# Nanobody mutants against flagellar FliJ

The target was the flagellar protein FliJ from unclassified Armatimonadota.

Target sequence: MAKFKFRLETVRKVRDRAREDAKREYLEAIARRVQAEAERDEIQKRLAAIASFPARDITDRFSQDAMILRLTDDVSSQETVISILLIEEDEARRAYLQARQDAEAIERLREKRHAEWLAEEDRLENLALDEWATQRRWA

Starting nanobody, numbered sequentially along the chain: QVQLVESGGGLVQAGGSLRLSCAASGITFNIYGGAWYRQDPGKQRALVARITSKGYTVYDDSVKGRFTISRDNAKNTVHLQMNSLKPEDTAVYYCNAVFLELNRAYWGQGTQVTVSS

Backbone model:
């Protein structure tokens, strides 16, 4: 009994691995961005808390103002980190969507070739049965 | 301690070119993402160009086709090639770099670019 062989099986496997690798990179990019946003949010909470705290004297006020300036700079730094990570995430998403499309296209081709192979096997079987039946009528 | 040092600024006539360079020192990690900002007197710093770790770039519309941001990972530097300069390009230009291992962005001290008509 003949077996179905897909001529592009190696290409299919390479594309499937590329899809899985691109998916992993995309999920990692999301995780990095989410973590950076959480860190920015925590710094903003600290800034709000300190800004609402009444100073006791002039020395305390100078210390409070220095902390506010530092935390404001920390938020700005995290905004910059997030901006870079958003670009990286968007490009990783595009790469994953392309890799998925490429893998799906070759999977559909494999399915089509397999269906064509099955139909040809059915045709050949029916021809053999017809030939056998014809020979018995003449015998 | 991390320091970013800009160079390549100066005075140039309209239509001329400059190449800004930004080198990171005091760190063994590569720049994850780099950018150039400009600052006009009395205004906030504005993004001019950005490059990611994989080399993807984003440009302000006013500089597209004239400026090119690039990176050299071996030297741990970011560059801005500024062609077809106009008087309105006159500003202080700042390097900004993100180091992922430190989860932090750093600024350079700025370099003056002056374009005369």
């Amino acid at each position: 009994m003949a077996k179905f062989k897909f001529r592009l099986e190696t290409v299919r496997k390479v594309r499937d691995r590329a899809r899985e690798d691109a998916k992993r990179e995309y999920l990692e990019a999301i995780a990095r961005r989410v973590q950076a946003e959480a860190e920015r949010d925590e710094i903003q909470k600290r800034l709000a808390a300190i800004a609402s705290f009444p100073a006791r004297d002039i020395t305390d006020r100078f210390s409070q103002d220095a902390m506010i300036l530092r935390l404001t700079d920390d938020v700005s730094s995290q905004e910059t980190v997030i901006s870079i990570l958003l670009i990286e995430e968007d490009e990783a998403r595009r790469a994953y969507l392309q890799a998925r499309q490429d893998a799906e296209a070759i999977e559909r081709l494999r399915e089509k070739r397999h269906a064509e192979w099955l139909a040809e096997e059915d045709r050949l079987e029916n021809l053999a049965l017809d030939e056998w039946a014809t020979q018995r009528r003449w015998a | 301690q991390v320091q970013l040092v800009e160079s390549g600024g100066g005075l140039v006539q309209a239509g001329g070119s400059l190449r800004l360079s930004c080198a990171a020192s005091g760190i063994t990690f590569n720049i994850y993402g780099g950018a150039w900002y400009r600052q006009d007197p009395g205004k906030q710093r504005a993004l001019v160009a950005r490059i990611t770790s994989k080399g993807y770039t984003v440009y302000d519309d006013s500089v597209k086709g004239r400026f090119t941001i690039s990176r050299d990972n071996a030297k741990n530097t970011v560059h801005l090639q500024m062609n077809s300069l106009k008087p309105e390009d006159t500003a202080v230009y700042y390097c900004n770099a993100v180091f992922l291992e430190l989860n932090r962005a750093y600024w350079g001290q700025g370099t003056q670019v002056t374009v005369s008509s």

Every effect reported here rests on a predicted complex, so structures and outcomes alike were computed, not measured.

## CDR2 and CDR3 along the target helix

Mutant 1 combined R50->L and R104->Q, and predicted binding was stronger. In CDR2, R50 had rested against target I84 and I87, while leucine met only I84. In CDR3, R104 had formed salt bridges with target D73 and D74 but also sat near the like-charged target R70; glutamine merely grazed target Q78 and V81. Binder Y37 and N96 gained hydrogen bonds to target T80 and S77, respectively, and nearby packing shifted. Removing charge beside the isoleucines or beside R70 may have helped, but neither mutation was tested alone. The pair became the incumbent.

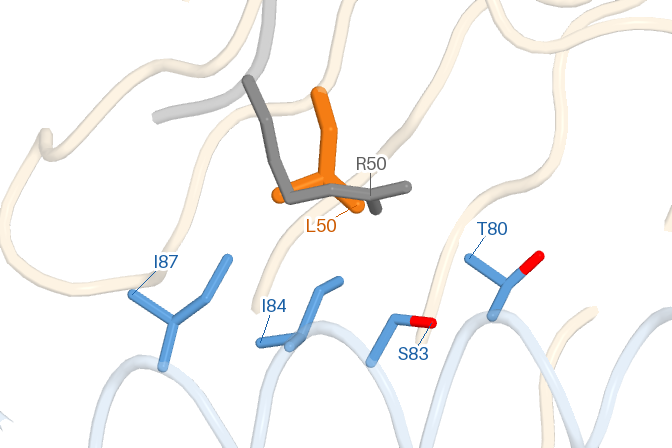
R50->L with target T80, S83, I84 and I87; in close-ups the old side chain is gray, the new one orange and the target's residues blue. Dashes in these pictures mark polar contacts in a single prediction; the text goes by what most predictions agree on, which may be fewer bonds.

## CDR1 and CDR2 near target I84 and E88

Mutant 2, G33->S, was predicted to impair binding severely. This CDR1 glycine had only brushed target I84, yet with serine the nanobody could not be placed reliably on the target. The position may have had no room for a side chain, or may have needed glycine's backbone flexibility. G33 stayed.

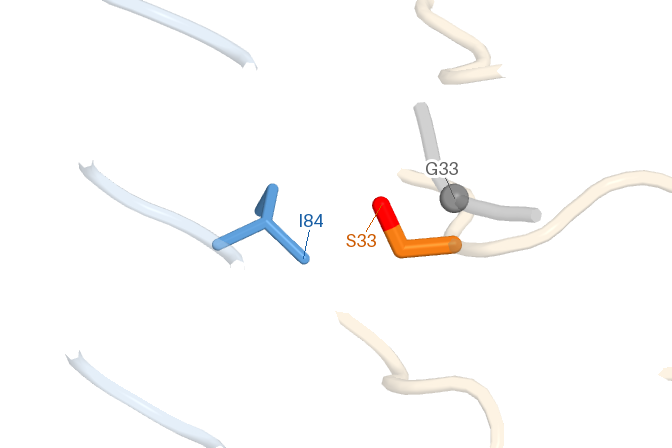
G33->S beside target I84.

Mutant 3 carried I51->V and left predicted binding about the same. Isoleucine and valine both made only marginal contact with target I84, so trimming this CDR2 side chain probably took little from the interface. The incumbent kept I51.

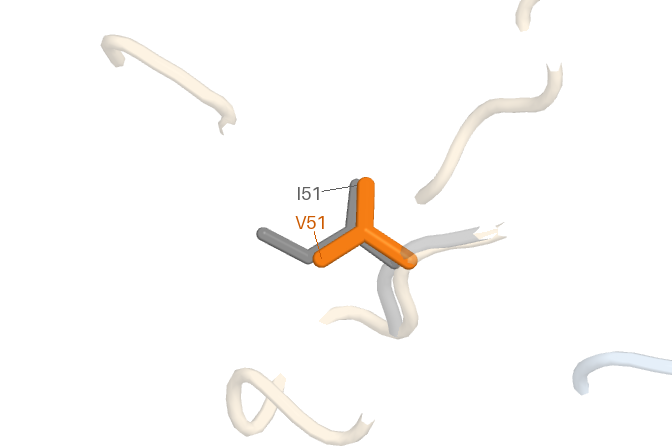
I51->V, with no target residue near enough to be drawn.

With S53->Y, mutant 4 was roughly level with the incumbent in predicted binding. Serine had hydrogen-bonded to target E88 through both side chain and backbone, whereas tyrosine kept only the backbone bond. New hydrogen bonds to E88 from binder T52 and the backbone of binder K54 may have made up the difference. The mutation was not carried forward.

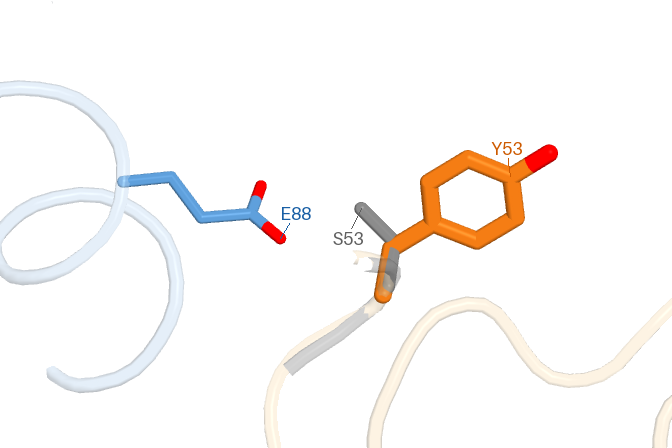
S53->Y beside target E88.

## CDR3 near target Q35 and E39

Mutant 5, N103->M, was predicted to improve binding. Asparagine had made a hydrogen bond to target E39. Methionine instead lay across target Q35, A36 and E39, and its backbone hydrogen-bonded to target Q78. A long, flexible, nonpolar side chain can cover an alanine and the carbon portions of polar neighbours, which plausibly outweighed the lost polar contact. This mutant became the incumbent.

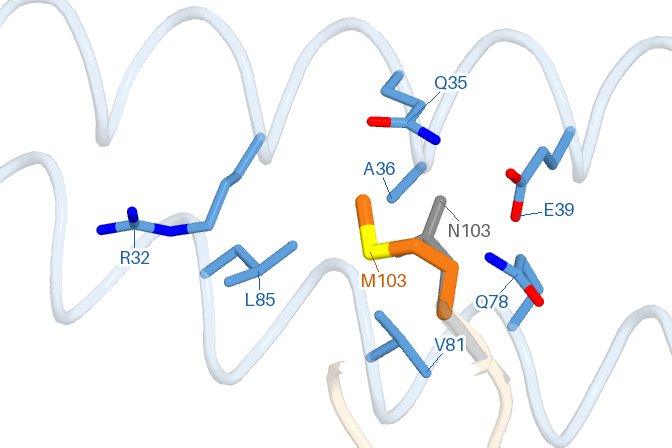
N103->M among target R32, Q35, A36, E39, Q78, V81 and L85.

## The loops facing target S77 to E91

Mutant 6 introduced G33->F, and predicted binding was far weaker. Glycine's light contact with target I84 gave way to a complex too uncertain to interpret. An aromatic ring here probably could not fit between the nanobody and the helix. The mutation was dropped.

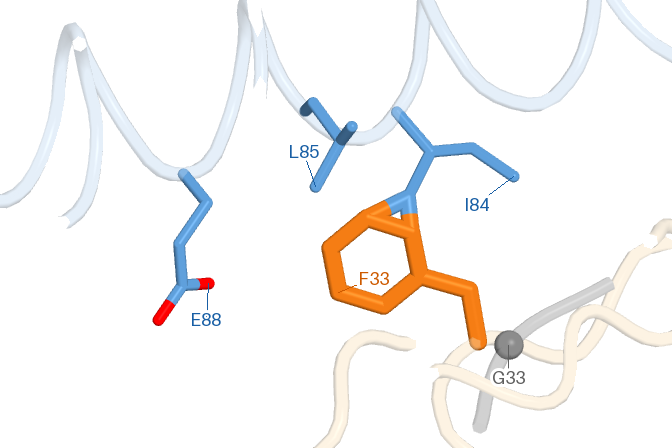
G33->F with target I84, L85 and E88.

Mutant 7 paired Y56->T with A105->L, a combination predicted to impair binding greatly. In CDR2, threonine kept tyrosine's contact with target I87 and added a hydrogen bond to target E91. In CDR3, leucine touched target S77 and V81 but lacked alanine's backbone hydrogen bond to S77. Binder M103 also lost its backbone bond to target Q78, and binder V98 and W107 lost their packing against target I84 and D73, respectively. The larger leucine may have displaced CDR3, although the two mutations were not separated. Neither was kept.

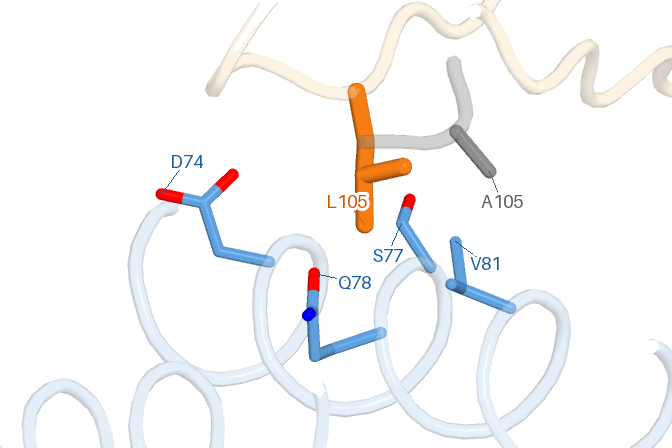
A105->L with target D74, S77, Q78 and V81.

L50->I, in mutant 8, made no appreciable difference to predicted binding. Leucine had leaned on target I84, and isoleucine leaned on target I87 instead. Exchanging one hydrophobic contact for another appeared to be an even trade, and L50 remained.

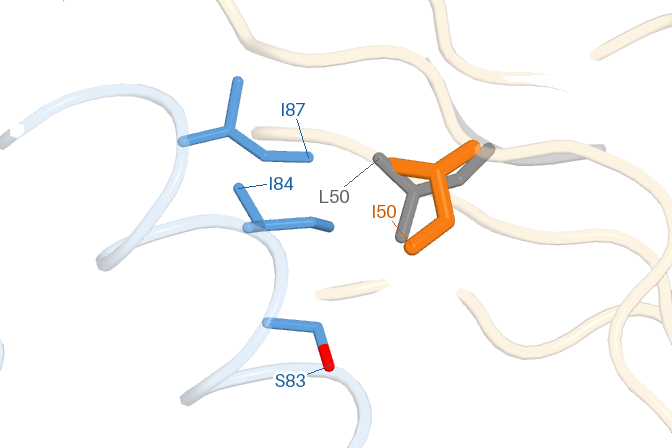
L50->I with target S83, I84 and I87.

Mutant 9 carried Y56->R and showed stronger predicted binding. Tyrosine had lain against target I87. Arginine preserved that contact, extended along target E91 and formed a salt bridge with it. Its hydrocarbon stem and charged tip seemed well matched to an isoleucine and a glutamate one helical turn apart. R56 joined L50, M103 and Q104 in the incumbent.

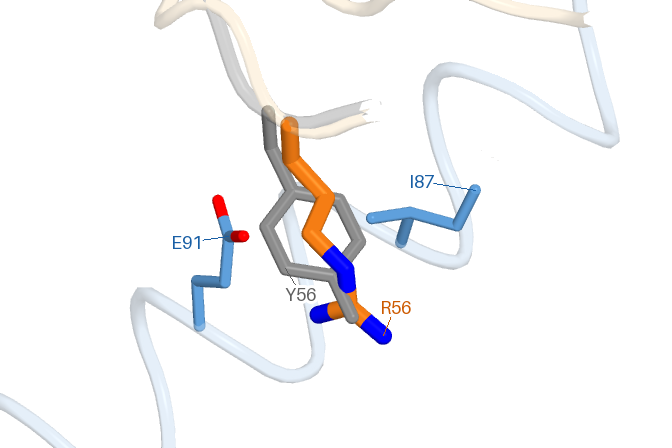
Y56->R with target I87 and E91.

## The polar edge around target E88

Together, N30->D and S53->Y weakened predicted binding in mutant 10. Binder position 30 had no consistent contact with the target as either residue. Y53 again held only the backbone hydrogen bond to target E88, this time without new bonds from its neighbours, and binder M103 lost its contact with target E39. S53->Y had been neutral alone, but in an earlier incumbent, so the loss could not be assigned to either mutation. Both were set aside.

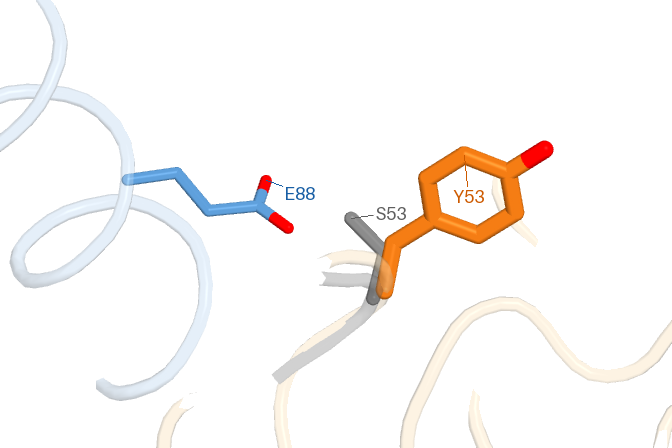
S53->Y next to target E88.

Mutant 11, with Y32->F and K54->S, was predicted to impair binding. Phenylalanine retained the CDR1 tyrosine's packing against target I84 and E88 but had no hydroxyl to hydrogen-bond to E88. K54 had scarcely reached E88, while serine bonded to target E91. Farther away, binder M103 lost its contacts with target E39 and Q78, and binder W107 its packing against target D73. The missing hydroxyl was a plausible cause, though it was never tested alone. The incumbent stood.

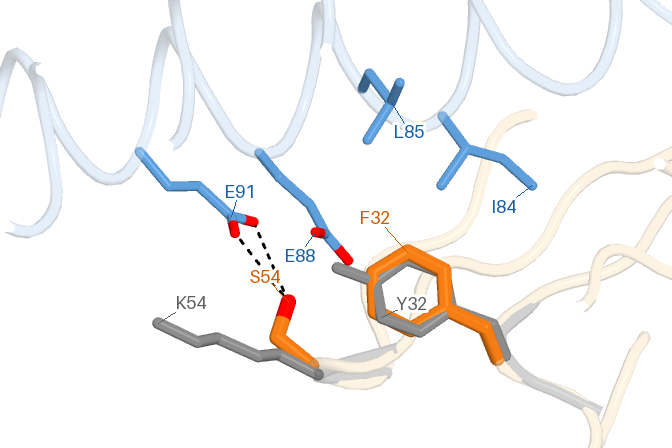
Y32->F and K54->S with target I84, L85, E88 and E91.

## The hydrophobic patch at target I84 and I87

Mutant 12 repeated G33->F on the incumbent that now carried R56, and predicted binding was much weaker. No dependable arrangement of the complex emerged. The salt bridge added in CDR2 evidently did not compensate for replacing the glycine next to target I84, and the mutant was discarded.

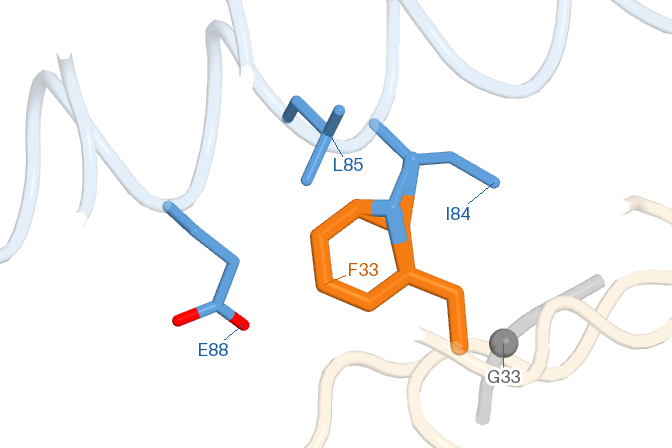
G33->F near target I84, L85 and E88.

In mutant 13, G33->L caused a large drop in predicted binding. Glycine had just reached target I84, but the leucine mutant had no trustworthy position on the target. With small polar, aromatic and aliphatic replacements all faring alike, the likely requirement was the absence of a side chain. Glycine was retained.

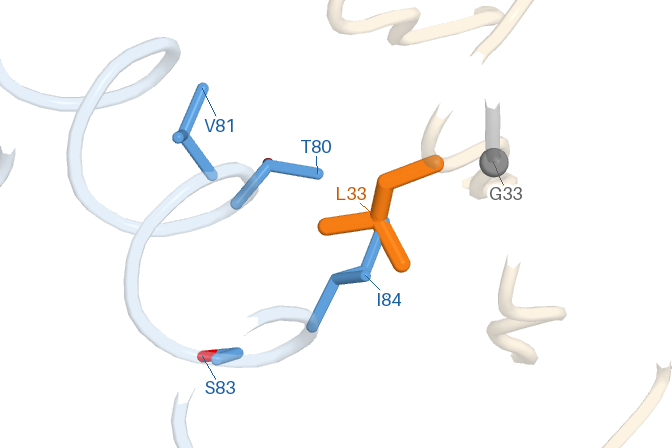
G33->L laid onto the earlier design's pose, with target T80, V81, S83 and I84.

T52->D gave mutant 14 weaker predicted binding. Threonine had nestled among target I84, I87 and E88. Aspartate lost both isoleucines and placed its negative charge close to that of E88, while binder M103 lost contact with target E39. Charge repulsion and reduced hydrophobic packing probably both contributed. T52 stayed.

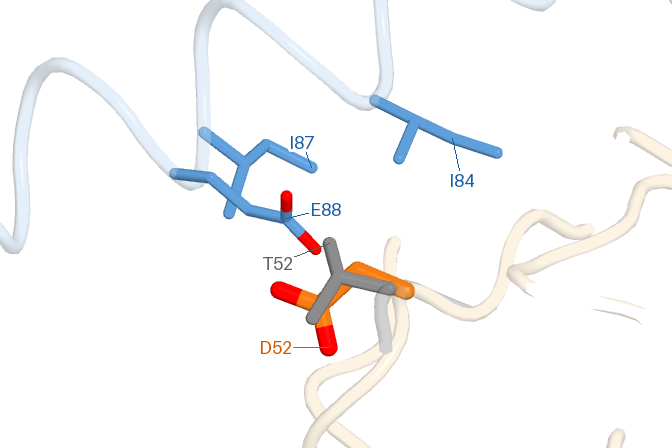
T52->D with target I84, I87 and E88.

Mutant 15 revisited L50->I, with predicted binding essentially unchanged. This time isoleucine reached both target I84 and I87, where leucine met only I84, but binder M103 no longer lay against target R32. The position appeared to accept either aliphatic shape, and the incumbent kept leucine.

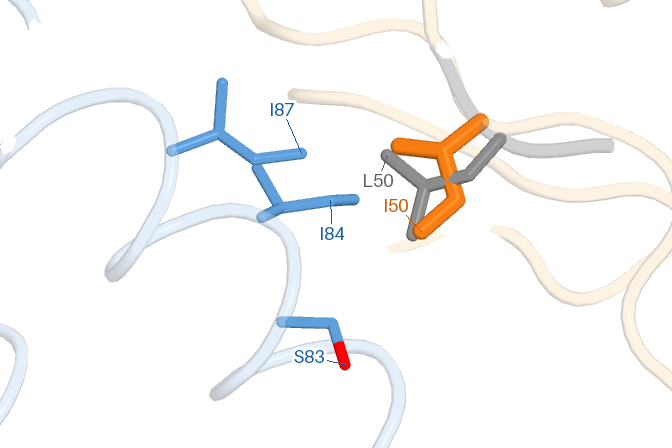
L50->I beside target S83, I84 and I87.

Mutant 16, T52->F, was predicted to impair binding sharply. Threonine had fitted against target I84, I87 and E88, whereas phenylalanine left no credible complex from which to read contacts. The ring was probably too large for the space, however well its hydrophobicity might have suited the isoleucines. It was not adopted.

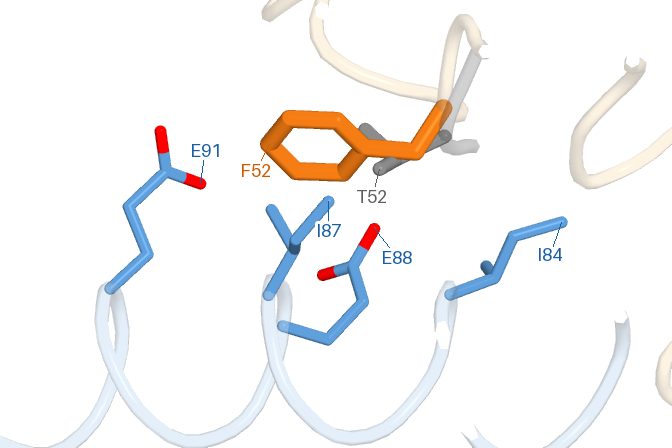
T52->F with target I84, I87, E88 and E91.

Mutant 17 carried L50->N, and predicted binding was weaker. Asparagine exchanged leucine's packing against target I84 for a hydrogen bond to target S83. Binder Y32 also lost its contact with I84, although binder V58 gained one with target I87. The new polar bond apparently did not repay the poorer coverage of I84, and L50 was kept.

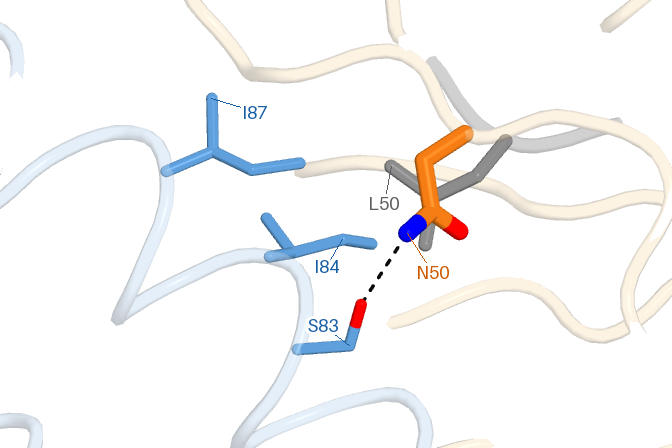
L50->N with target S83, I84 and I87.

## The whole interface

The best design overall was mutant 9, carrying R50->L, Y56->R, N103->M and R104->Q. Its predicted binding was far stronger than that of the starting nanobody, and its interface was modelled with moderate confidence.

Final sequence: QVQLVESGGGLVQAGGSLRLSCAASGITFNIYGGAWYRQDPGKQRALVALITSKGRTVYDDSVKGRFTISRDNAKNTVHLQMNSLKPEDTAVYYCNAVFLELMQAYWGQGTQVTVSS

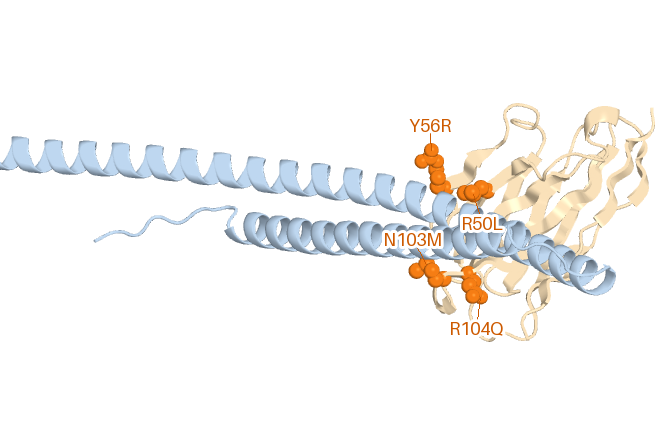
The final complex, with the target pale blue, the binder pale orange and the side chains that differ from the start as orange spheres.

The predictions favored a close, largely nonpolar fit over target I84 and I87. On the binder, this meant glycine at 33, leucine or isoleucine at 50, and a compact threonine at 52. The acidic residues beside that patch were best met with hydrogen-bond donors and positive charge: binder Y32 and S53 for target E88, and R56 for target E91.

In CDR3, the predictions favored methionine at 103, spread over target R32, Q35, A36 and E39. Neutral glutamine at 104 was supported only in combination with L50. Binder V98 covered target V81 and I84, while binder Y37, N96, A105 and W107 supplied hydrogen bonds around target S77 and T80, and framework R45 paired with target D73.

The binder changes to avoid, by these predictions, were a side chain at 33, a negative charge or large ring at 52, and a polar residue such as asparagine at 50. Y56->T with A105->L, N30->D with S53->Y, and Y32->F with K54->S were also disfavored as pairs. A new hydrogen bond was no guarantee of stronger predicted binding when existing packing was lost along with it.